# Nanobody substitutions against a Spo0A C-terminal domain

A protein surface that mixes charged side chains with a few nonpolar ones poses a chemical problem: a binder must cover the greasy parts while replacing the water it strips from the polar ones. The site studied here was such a surface, formed by helices and loops of a bacterial protein containing the C-terminal domain of the sporulation initiation factor Spo0A. The binder was a 119-residue nanobody (VHH). All structures and binding effects were computed, not measured, and remain predictions however plausible they seem.

Target sequence: MRKIREQIYQDLRKLGLADSYYGEKFLYLALEIIQEEPTRLCCISKQIYPEIAKQYDTNIVCVERNLRTFISKLWETGHYEYFEKLAGKTLNKKPSNGEFLDIMSMYLENVDE

Starting nanobody: EVQLVESGGGVVQPGGSLRLSCAASGSISSIDQLAWYRQAPGKQRELVALITSDGRAGSADSVKGRFTISRVNAKDTVYLQMNSLRPEDTALYYCYMREKEGGIVRDYWGQGTLVTVSS

Computed backbone of the complex, before any changes:
């Protein structure tokens, strides 16, 4: 079985980022969905968020907000070095949810040996 | 190393059609993800369409029913057929390829081809 969630979890714990249960959980499920069907990256609000919202008994606005808040926390607390390591390049501004998911999906392909 | 060269961009009237091509310098038959992205001035780059090695394809909701991605492995070329073009489709369009070989992931980007839809 792939250890995608475990790898991200360990990375986030090394960075000291522990407090966003829903944003982190939504990230894991989004990446699992993308792993099985990469074409869903084309429209995350219609092809990813609804599935997460249903599983967590919430709505797509809440899913979007929790992911955005999580990404903002990574960016604002100086964890963007980790993000630039993931992306393989310098980022000039905080990525959108879709851009973040795209970057993370590419990163997981590199570590999933 | 794979190089990607886009072509087919240009100026077109609203409602018109264009076909973008992206020629790869190497074989694309085993490449898992081929995609088109676009970036309009002042906006973030967005994924427009993606096709997998087994031919599964998807497109962004903003272009659904109008744009179709395809690949012709024998020509090492990926296409974007754009129909019913609108002014909001004006952007620089980039070809993207993700290669995974021996546990190493490489991303290749084209230089982009400009599409202008003006009335």
């Amino acid at each position: 079985m792939r250890k995608i969630r475990e790898q991200i979890y360990q990375d986030l714990r090394k960075l000291g980022l522990a407090d966003s249960y829903y944003g982190e959980k939504f990230l894991y499920l989004a990446l699992e969905i993308i792993q099985e069907e990469p074409t869903r990256l084309c429209c995350i609000s219609k092809q990813i968020y609804p599935e997460i919202a249903k599983q967590y008994d919430t709505n797509i606005v809440c899913v979007e907000r929790n992911l955005r808040t999580f990404i903002s926390k990574l960016w604002e607390t100086g964890h963007y070095e980790y993000f630039e390591k993931l992306a393989g390049k310098t980022l000039n501004k905080k990525p959108s949810n879709g851009e973040f998911l795209d970057i993370m999906s590419m990163y997981l392909e590199n570590v999933d040996e | 190393e794979v190089q990607l060269v886009e072509s087919g961009g240009g100026v077109v009237q609203p409602g018109g059609s264009l076909r973008l091509s992206c020629a790869a310098s190497g074989s694309i038959s085993s490449i898992d993800q081929l995609a088109w992205y676009r970036q309009a001035p002042g906006k973030q780059r967005e994924l427009v369409a993606l096709i997998t090695s087994d031919g599964r394809a998807g497109s962004a909701d903003s272009v659904k029913g109008r744009f179709t991605i395809s690949r012709v492995n024998a020509k090492d070329t990926v296409y974007l057929q754009m129909n019913s073009l609108r002014p909001e489709d004006t952007a620089l369009y980039y070809c993207y390829m993700r290669e995974k070989e021996g546990g190493i992931v490489r991303d290749y980007w084209g230089q982009g081809t400009l599409v202008t839809v003006s009335s």

Residues were numbered sequentially along each chain, not by an antibody scheme. Substitutions were always in the nanobody, and each trial was built on and compared with the best design so far, called the template. The first template was the starting nanobody, which could not be placed reliably on the target.

## Trial 1: Leu50→Asp

Leu50→Asp, in the binding loop CDR2, was predicted to be deleterious. It traded a hydrophobic side chain for a short acid, but neither design had a reliable binding geometry, so no contact explained the result.

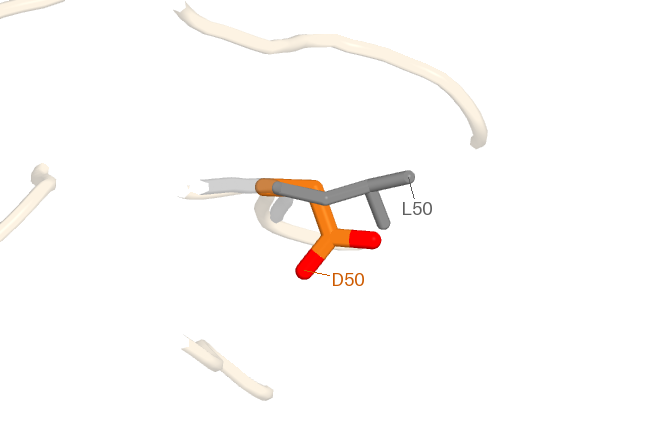
Close-up of Leu50→Asp with the old binder laid onto the new pose, the old side chain gray and the new one orange; target residues, blue in close-ups, were too distant to draw. Dashes in these pictures mark polar contacts in a single prediction; the text counts only contacts that most of the models share.

## Trial 2: Arg56→Gln/Lys100→Arg/Gly103→Pro

The prediction for Arg56→Gln/Lys100→Arg/Gly103→Pro was deleterious. CDR2 lost a positive charge, while CDR3 exchanged one base for another and gained a rigid proline. The complex remained uncertain, leaving the cause unknown.

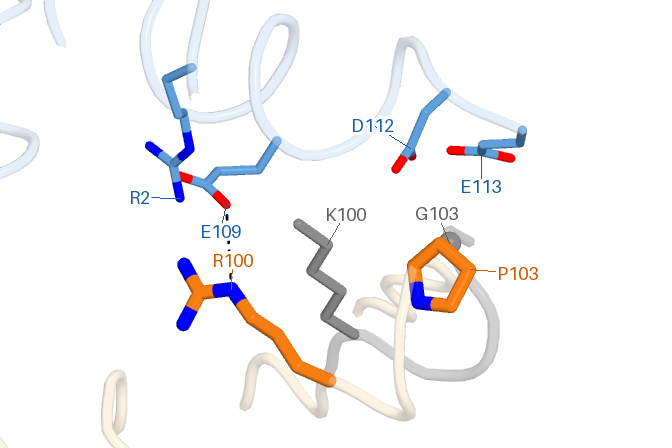
Close-up of Lys100→Arg and Gly103→Pro with target Arg2, Glu109, Asp112 and Glu113.

## Trial 3: Gln33→Met/Ala57→Leu/Lys100→Ile

Gln33→Met/Ala57→Leu/Lys100→Ile was predicted to be deleterious. Each of the three CDRs became more hydrophobic, but no credible interface emerged to show why that fared poorly.

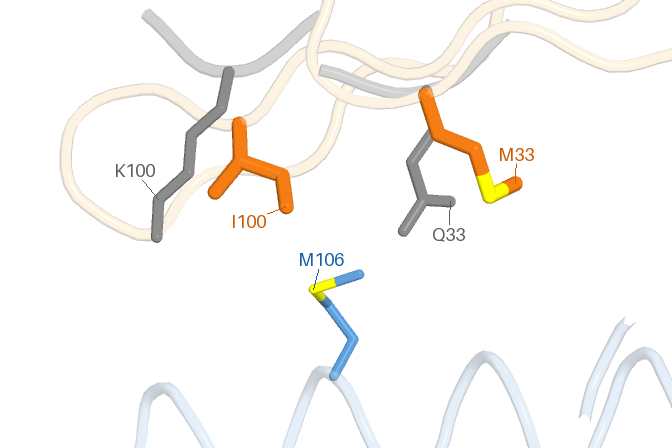
Close-up of Lys100→Ile and Gln33→Met with target Met106, the old binder laid onto the new pose.

## Trial 4: Arg56→Ser/Ala57→Val/Tyr96→Trp

A deleterious effect was predicted for Arg56→Ser/Ala57→Val/Tyr96→Trp. The set removed a charge and added a branched side chain in CDR2, and enlarged an aromatic ring in CDR3. There were still no dependable contacts to interpret.

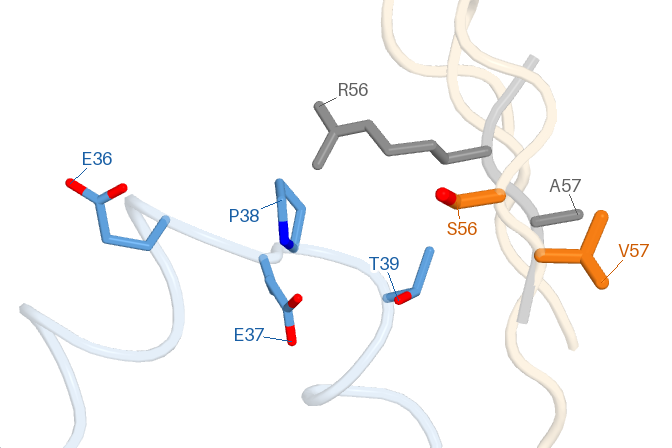
Close-up of Arg56→Ser and Ala57→Val with target Glu36, Glu37, Pro38 and Thr39.

## Trial 5: Val105→Lys

Val105→Lys, in CDR3, was predicted to be beneficial, and the variant became the template. With valine the placement had been uncertain, whereas lysine gave a defined complex. It hydrogen-bonded to the backbone of target Met106 and Tyr107 and lay against Met106. Lysine probably suited this spot because its hydrocarbon stem can cover a nonpolar residue while its amine reaches backbone carbonyls, a combination valine cannot offer.

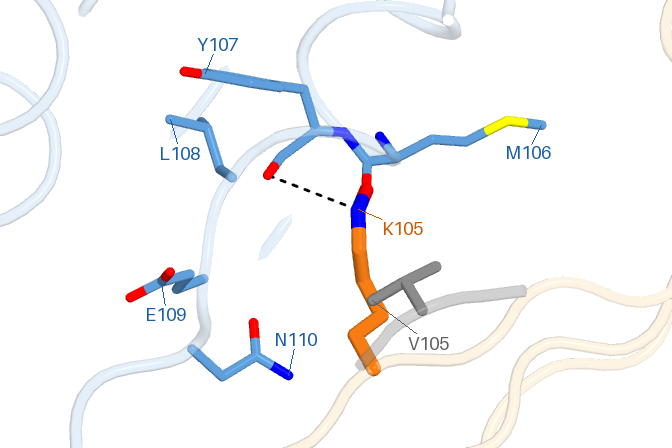
Close-up of Val105→Lys with target residues Met106 through Asn110.

## Trial 6: Gly58→Phe

Gly58→Phe, in CDR2, was predicted to be strongly deleterious. The template's glycine only grazed target Thr39 and Cys42, and with phenylalanine the defined complex was lost. That light contact may have reflected a narrow gap, with too little room for a ring.

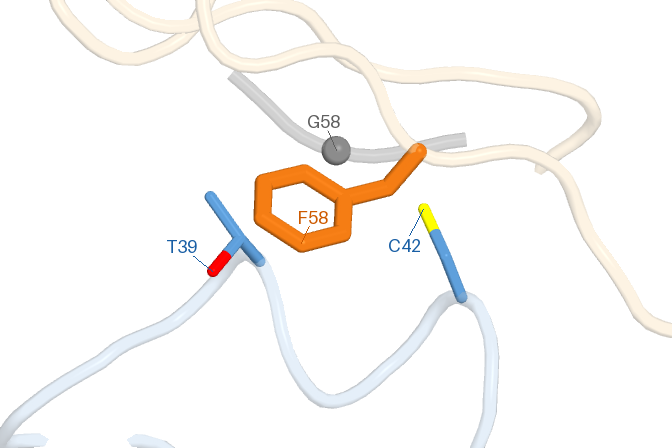
Close-up of Gly58→Phe with target Thr39 and Cys42.

## Trial 7: Gly58→Tyr

For Gly58→Tyr, the predicted effect was strongly deleterious. The slight contact with target Thr39 and Cys42 again gave way to an uncertain placement. A hydroxyl did not rescue the ring, suggesting that size mattered more than polarity.

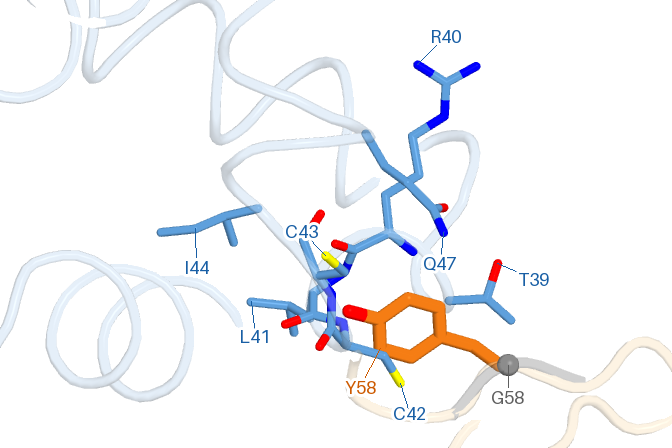
Close-up of Gly58→Tyr with target Thr39 through Ile44 and Gln47, the variant laid onto the earlier design's pose.

## Trial 8: Thr52→Leu/Arg56→His/Tyr96→Ile

Thr52→Leu/Arg56→His/Tyr96→Ile was predicted to be strongly deleterious. In the template, binder Thr52 rested on target Pro38 and binder Tyr96 on target Met106. Binder Arg56 lay along target Glu37, formed a salt bridge with it and hydrogen-bonded to the backbone of target Glu36. The variant had no reliable placement. Histidine, shorter and mostly uncharged, would be a poor stand-in for that arginine, but the three effects could not be separated.

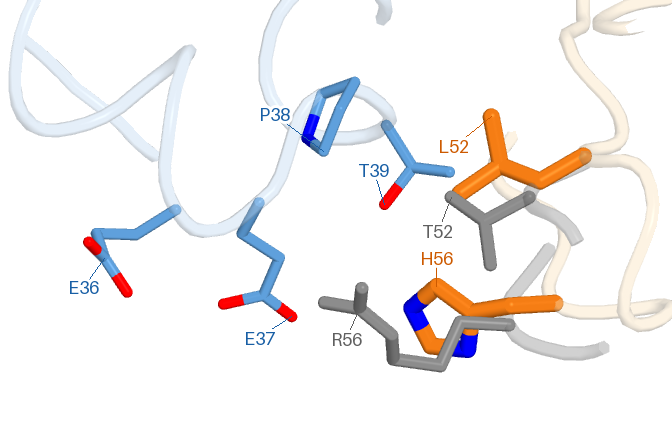
Close-up of Arg56→His and Thr52→Leu with target Glu36, Glu37, Pro38 and Thr39.

## Trial 9: Asp107→Asn

A beneficial effect was predicted for Asp107→Asn, in CDR3, and it was carried into the template. The aspartate had made no persistent contact, and the asparagine only brushed target Met106. So little contact hardly explained the gain. Removing a negative charge near the target's acidic C-terminal region may have eased repulsion.

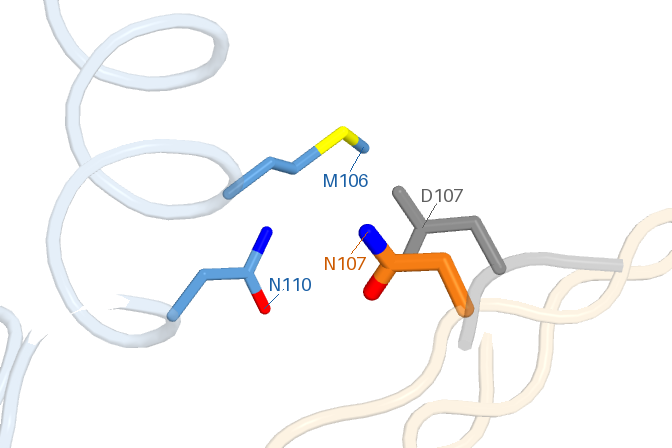
Close-up of Asp107→Asn with target Met106 and Asn110.

## Trial 10: Gly58→Trp

Gly58→Trp was predicted to be strongly deleterious. The largest side chain replaced a glycine that skimmed target Thr39 and Cys42, and the nanobody could no longer be positioned with confidence. All three aromatic replacements were consistent with crowding.

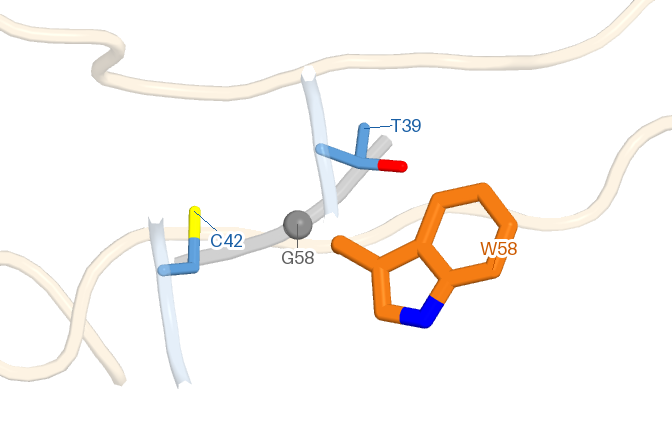
Close-up of Gly58→Trp with target Thr39 and Cys42.

## Trial 11: Gln33→Val

The CDR1 substitution Gln33→Val was predicted to be strongly deleterious. Valine kept the glutamine's contact with target Pro38. Elsewhere, binder Arg56 no longer lay along target Glu37, while target Glu109 gained a contact with binder Arg98 and a salt bridge with binder Lys105. The shorter, branched side chain may have shifted the nanobody's seating, but these mixed changes did not account for so large a loss.

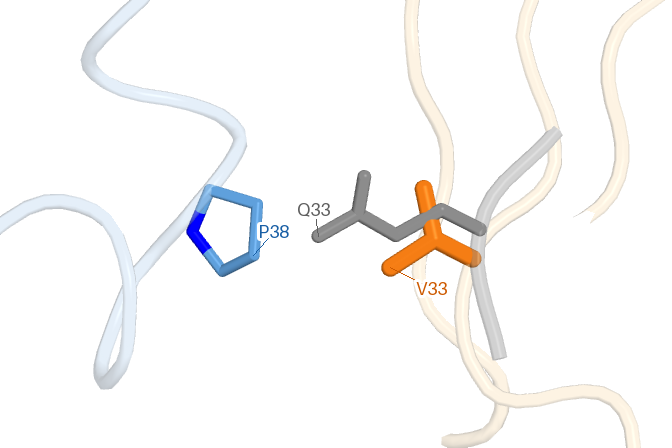
Close-up of Gln33→Val with target Pro38.

## Trial 12: Leu50→Phe/Ser59→Pro/Ile104→Val

The prediction for Leu50→Phe/Ser59→Pro/Ile104→Val was strongly deleterious. Binder Leu50 had covered target Pro38 and Thr39, binder Ser59 had lightly touched target Cys42, and binder Ile104 had no lasting partner. No dependable complex remained. A bulkier ring or a proline-constrained backbone could have disturbed CDR2, though neither was tested alone.

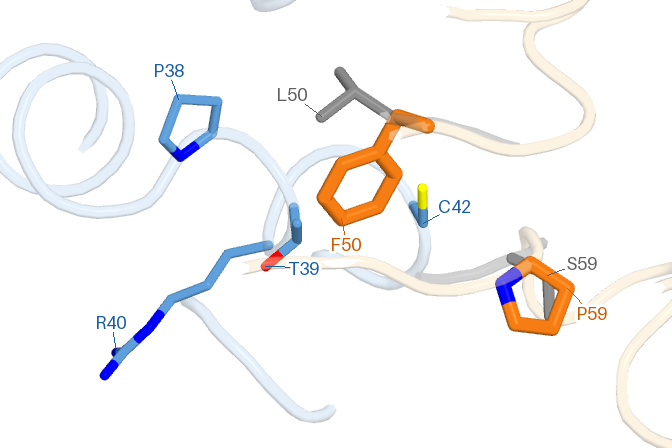
Close-up of Leu50→Phe and Ser59→Pro with target Pro38, Thr39, Arg40 and Cys42, the variant laid onto the earlier design's pose.

## Trial 13: Ile104→Thr

Ile104→Thr, in CDR3, was predicted to be deleterious. Neither side chain engaged the target consistently. Binder Arg98 gained contact with target Glu109, and binder Asn107 gained a hydrogen bond to target Asn110, so the contacts did not explain the decline. Isoleucine may have helped support the loop's own shape.

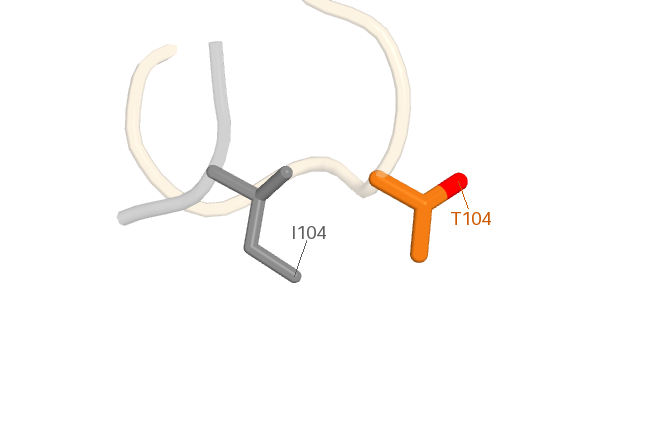
Close-up of Ile104→Thr, the old binder laid onto the new pose, with no target residue near enough to draw.

## Trial 14: Thr52→Leu

On its own, Thr52→Leu was predicted to be deleterious. Leucine extended the threonine's contact with target Pro38 to include Thr39, and binder Arg98 came against target Glu109. However, binder Arg56 lost its hydrogen bond to the backbone of target Glu36 and its close fit along Glu37. The added bulk seemed to gain nonpolar contact at the expense of a more useful neighboring interaction.

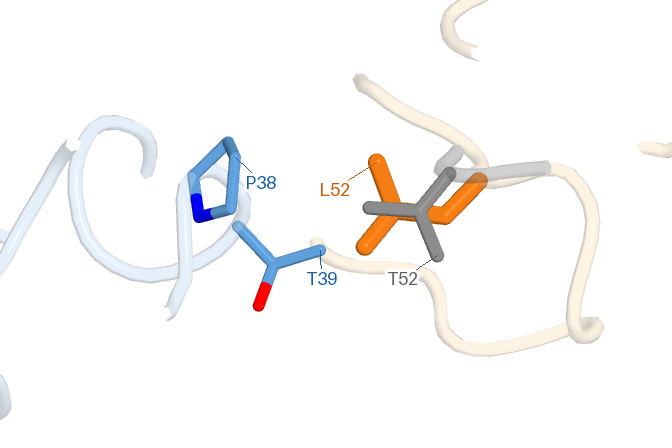
Close-up of Thr52→Leu with target Pro38 and Thr39.

## Trial 15: Lys105→Arg

Lys105→Arg was predicted to be neutral, and the template kept lysine. In this template, the lysine hydrogen-bonded to the backbone of target Ser105 and Met106 and rested against Met106 and Glu109. Arginine preserved those interactions and added a backbone hydrogen bond and close contact with target Tyr107. The extra contacts brought no clear gain, suggesting that either long, positive side chain met the need.

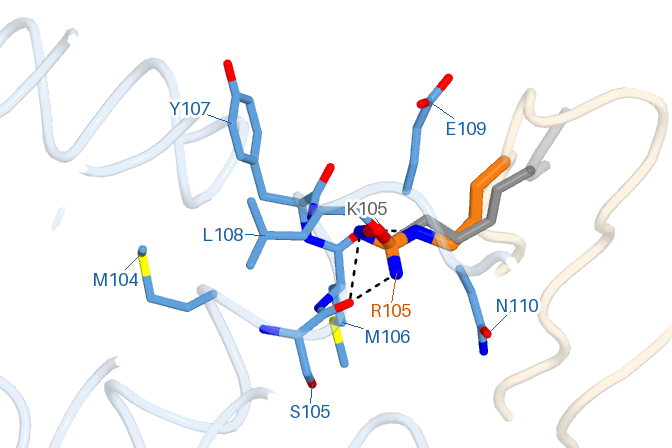
Close-up of Lys105→Arg with target residues Met104 through Asn110.

## Trial 16: Gly58→Ile/Gly103→Asp/Lys105→Ser

A strongly deleterious effect was predicted for Gly58→Ile/Gly103→Asp/Lys105→Ser, and the placement became unreliable. Isoleucine added bulk where glycine had grazed target Thr39 and Cys42. Aspartate put an acid where the other glycine had brushed target Glu109 and Glu113. Serine was probably too short to make lysine's hydrogen bonds to the target backbone. Any of these could have contributed.

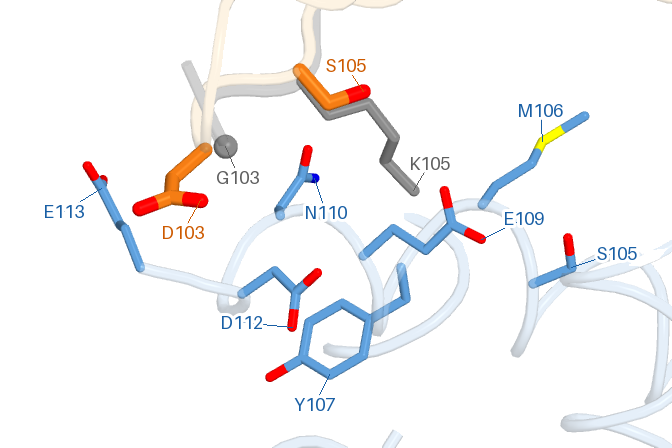
Close-up of Lys105→Ser and Gly103→Asp with target residues including Met106, Glu109 and Glu113, the variant laid onto the earlier design's pose.

## Trial 17: Leu50→Trp/Gly58→Ile/Lys105→Asn

Leu50→Trp/Gly58→Ile/Lys105→Asn was predicted to be strongly deleterious. It enlarged two CDR2 residues that had faced target Pro38, Thr39 and Cys42, and replaced the lysine beside target Met106 and Glu109 with a shorter, neutral amide. No credible complex survived. Crowding and the loss of lysine's reach and charge were both plausible causes.

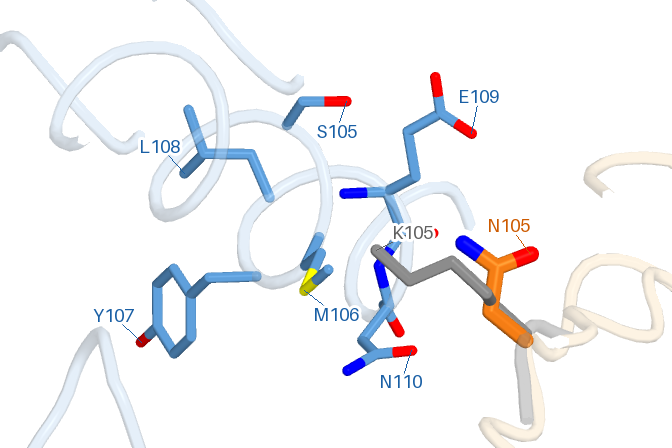
Close-up of Lys105→Asn with target residues Ser105 through Asn110, the variant laid onto the earlier design's pose.

## Trial 18: Asp32→Glu/Leu34→Met/Gly58→Ala

Asp32→Glu/Leu34→Met/Gly58→Ala was predicted to be beneficial, and all three substitutions entered the template. Alanine fitted against target Thr39 and Cys42, which glycine had only grazed. In CDR1, position 34 stayed out of regular contact, while the previously unengaged position 32 now brought its negative charge near target Glu109, a possible repulsion. Binder Tyr37 lost its contact with target Met106. A methyl group filling a gap too small for a ring was a reasonable explanation, but no variant isolated it.

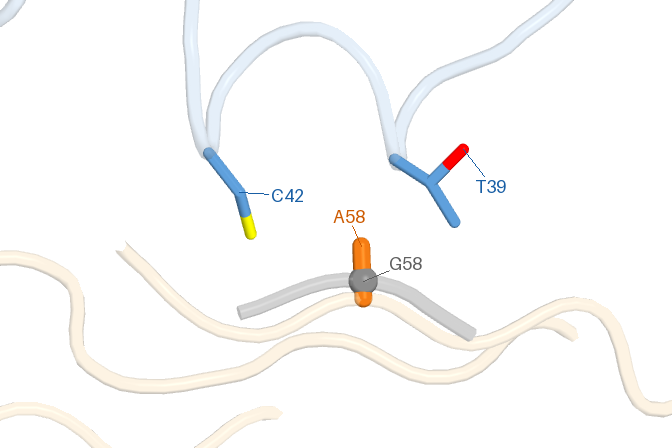
Close-up of Gly58→Ala with target Thr39 and Cys42.

## Trial 19: Arg56→Phe/Ser59→Ala/Tyr96→Thr

For Arg56→Phe/Ser59→Ala/Tyr96→Thr, the prediction was strongly deleterious, with no trustworthy placement. Phenylalanine could reproduce neither arginine's salt bridge to target Glu37 nor its side-chain hydrogen bonding near Glu36. Threonine offered less surface than tyrosine for covering target Met106, and alanine replaced a serine at the edge of target Cys42. The individual contributions remained unresolved.

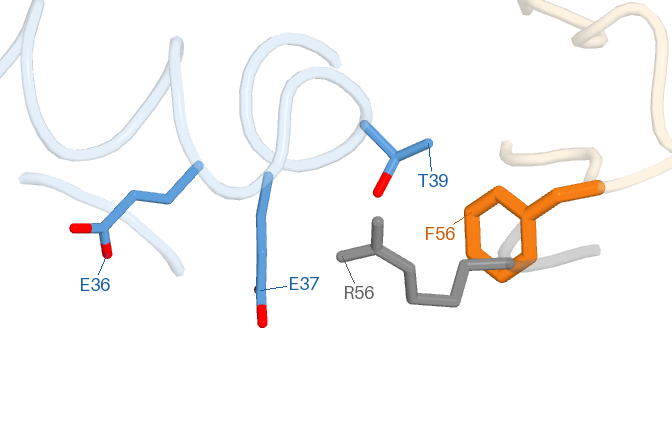
Close-up of Arg56→Phe with target Glu36, Glu37 and Thr39.

## The final design

The best design was the template from trial 18, carrying Asp32→Glu/Leu34→Met/Gly58→Ala/Val105→Lys/Asp107→Asn. It was predicted to be far better than the starting nanobody, although its modelled interface was only moderately confident.

Final nanobody: EVQLVESGGGVVQPGGSLRLSCAASGSISSIEQMAWYRQAPGKQRELVALITSDGRAASADSVKGRFTISRVNAKDTVYLQMNSLRPEDTALYYCYMREKEGGIKRNYWGQGTLVTVSS

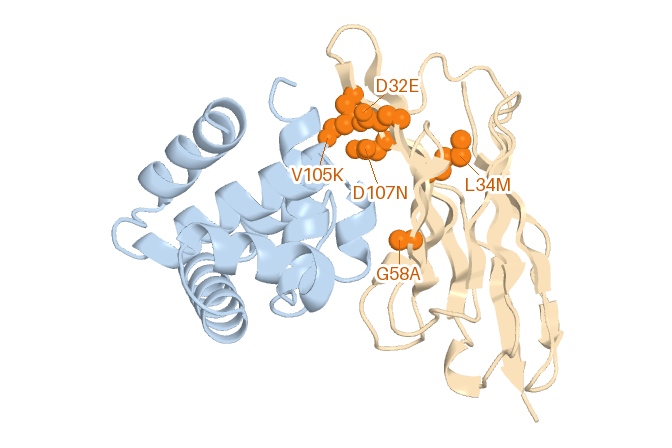
The whole final complex, with the target pale blue, the binder pale orange and the side chains that differ from the start as orange spheres.

## What the predictions favored at this target

Near the target's C-terminus, the predictions favored a long, positive side chain at binder position 105, either lysine or arginine. In the final model, that lysine hydrogen-bonded to the backbone of target Ser105 and Met106 and joined binder Arg98 in forming salt bridges to target Glu109. The aromatic binder residues Tyr96 and Trp109 covered target Met106. At binder position 107, a neutral amide was preferred to an acid.

Around target Pro38, Thr39 and Cys42, the predictions favored a close fit with little added bulk: binder Gln33, Leu50, Thr52 and a small residue at 58, finally alanine. Binder Arg56 supplied a positive charge for target Glu37 and a hydrogen bond to the backbone of Glu36, although it was only ever replaced alongside other residues.

The nanobody's framework, never varied, also carried part of the interface. Its Tyr37 hydrogen-bonded to target Asp102, and its Gln44 to the backbone of target Lys93. Binder Leu47 lay against target Leu41 and Cys42, and binder Asp61 paired with target Lys46. Like charges remained close between binder Glu32 and target Glu109, and between binder Arg45 and target Lys89.

The clearest changes to avoid in the binder were aromatic rings at 58 and valine at 33, followed by leucine at 52 and threonine at 104. Added contacts did not by themselves improve a design. The predictions favored positive side chains that reached the target's acids and backbone, together with nonpolar contacts small enough to leave those interactions in place.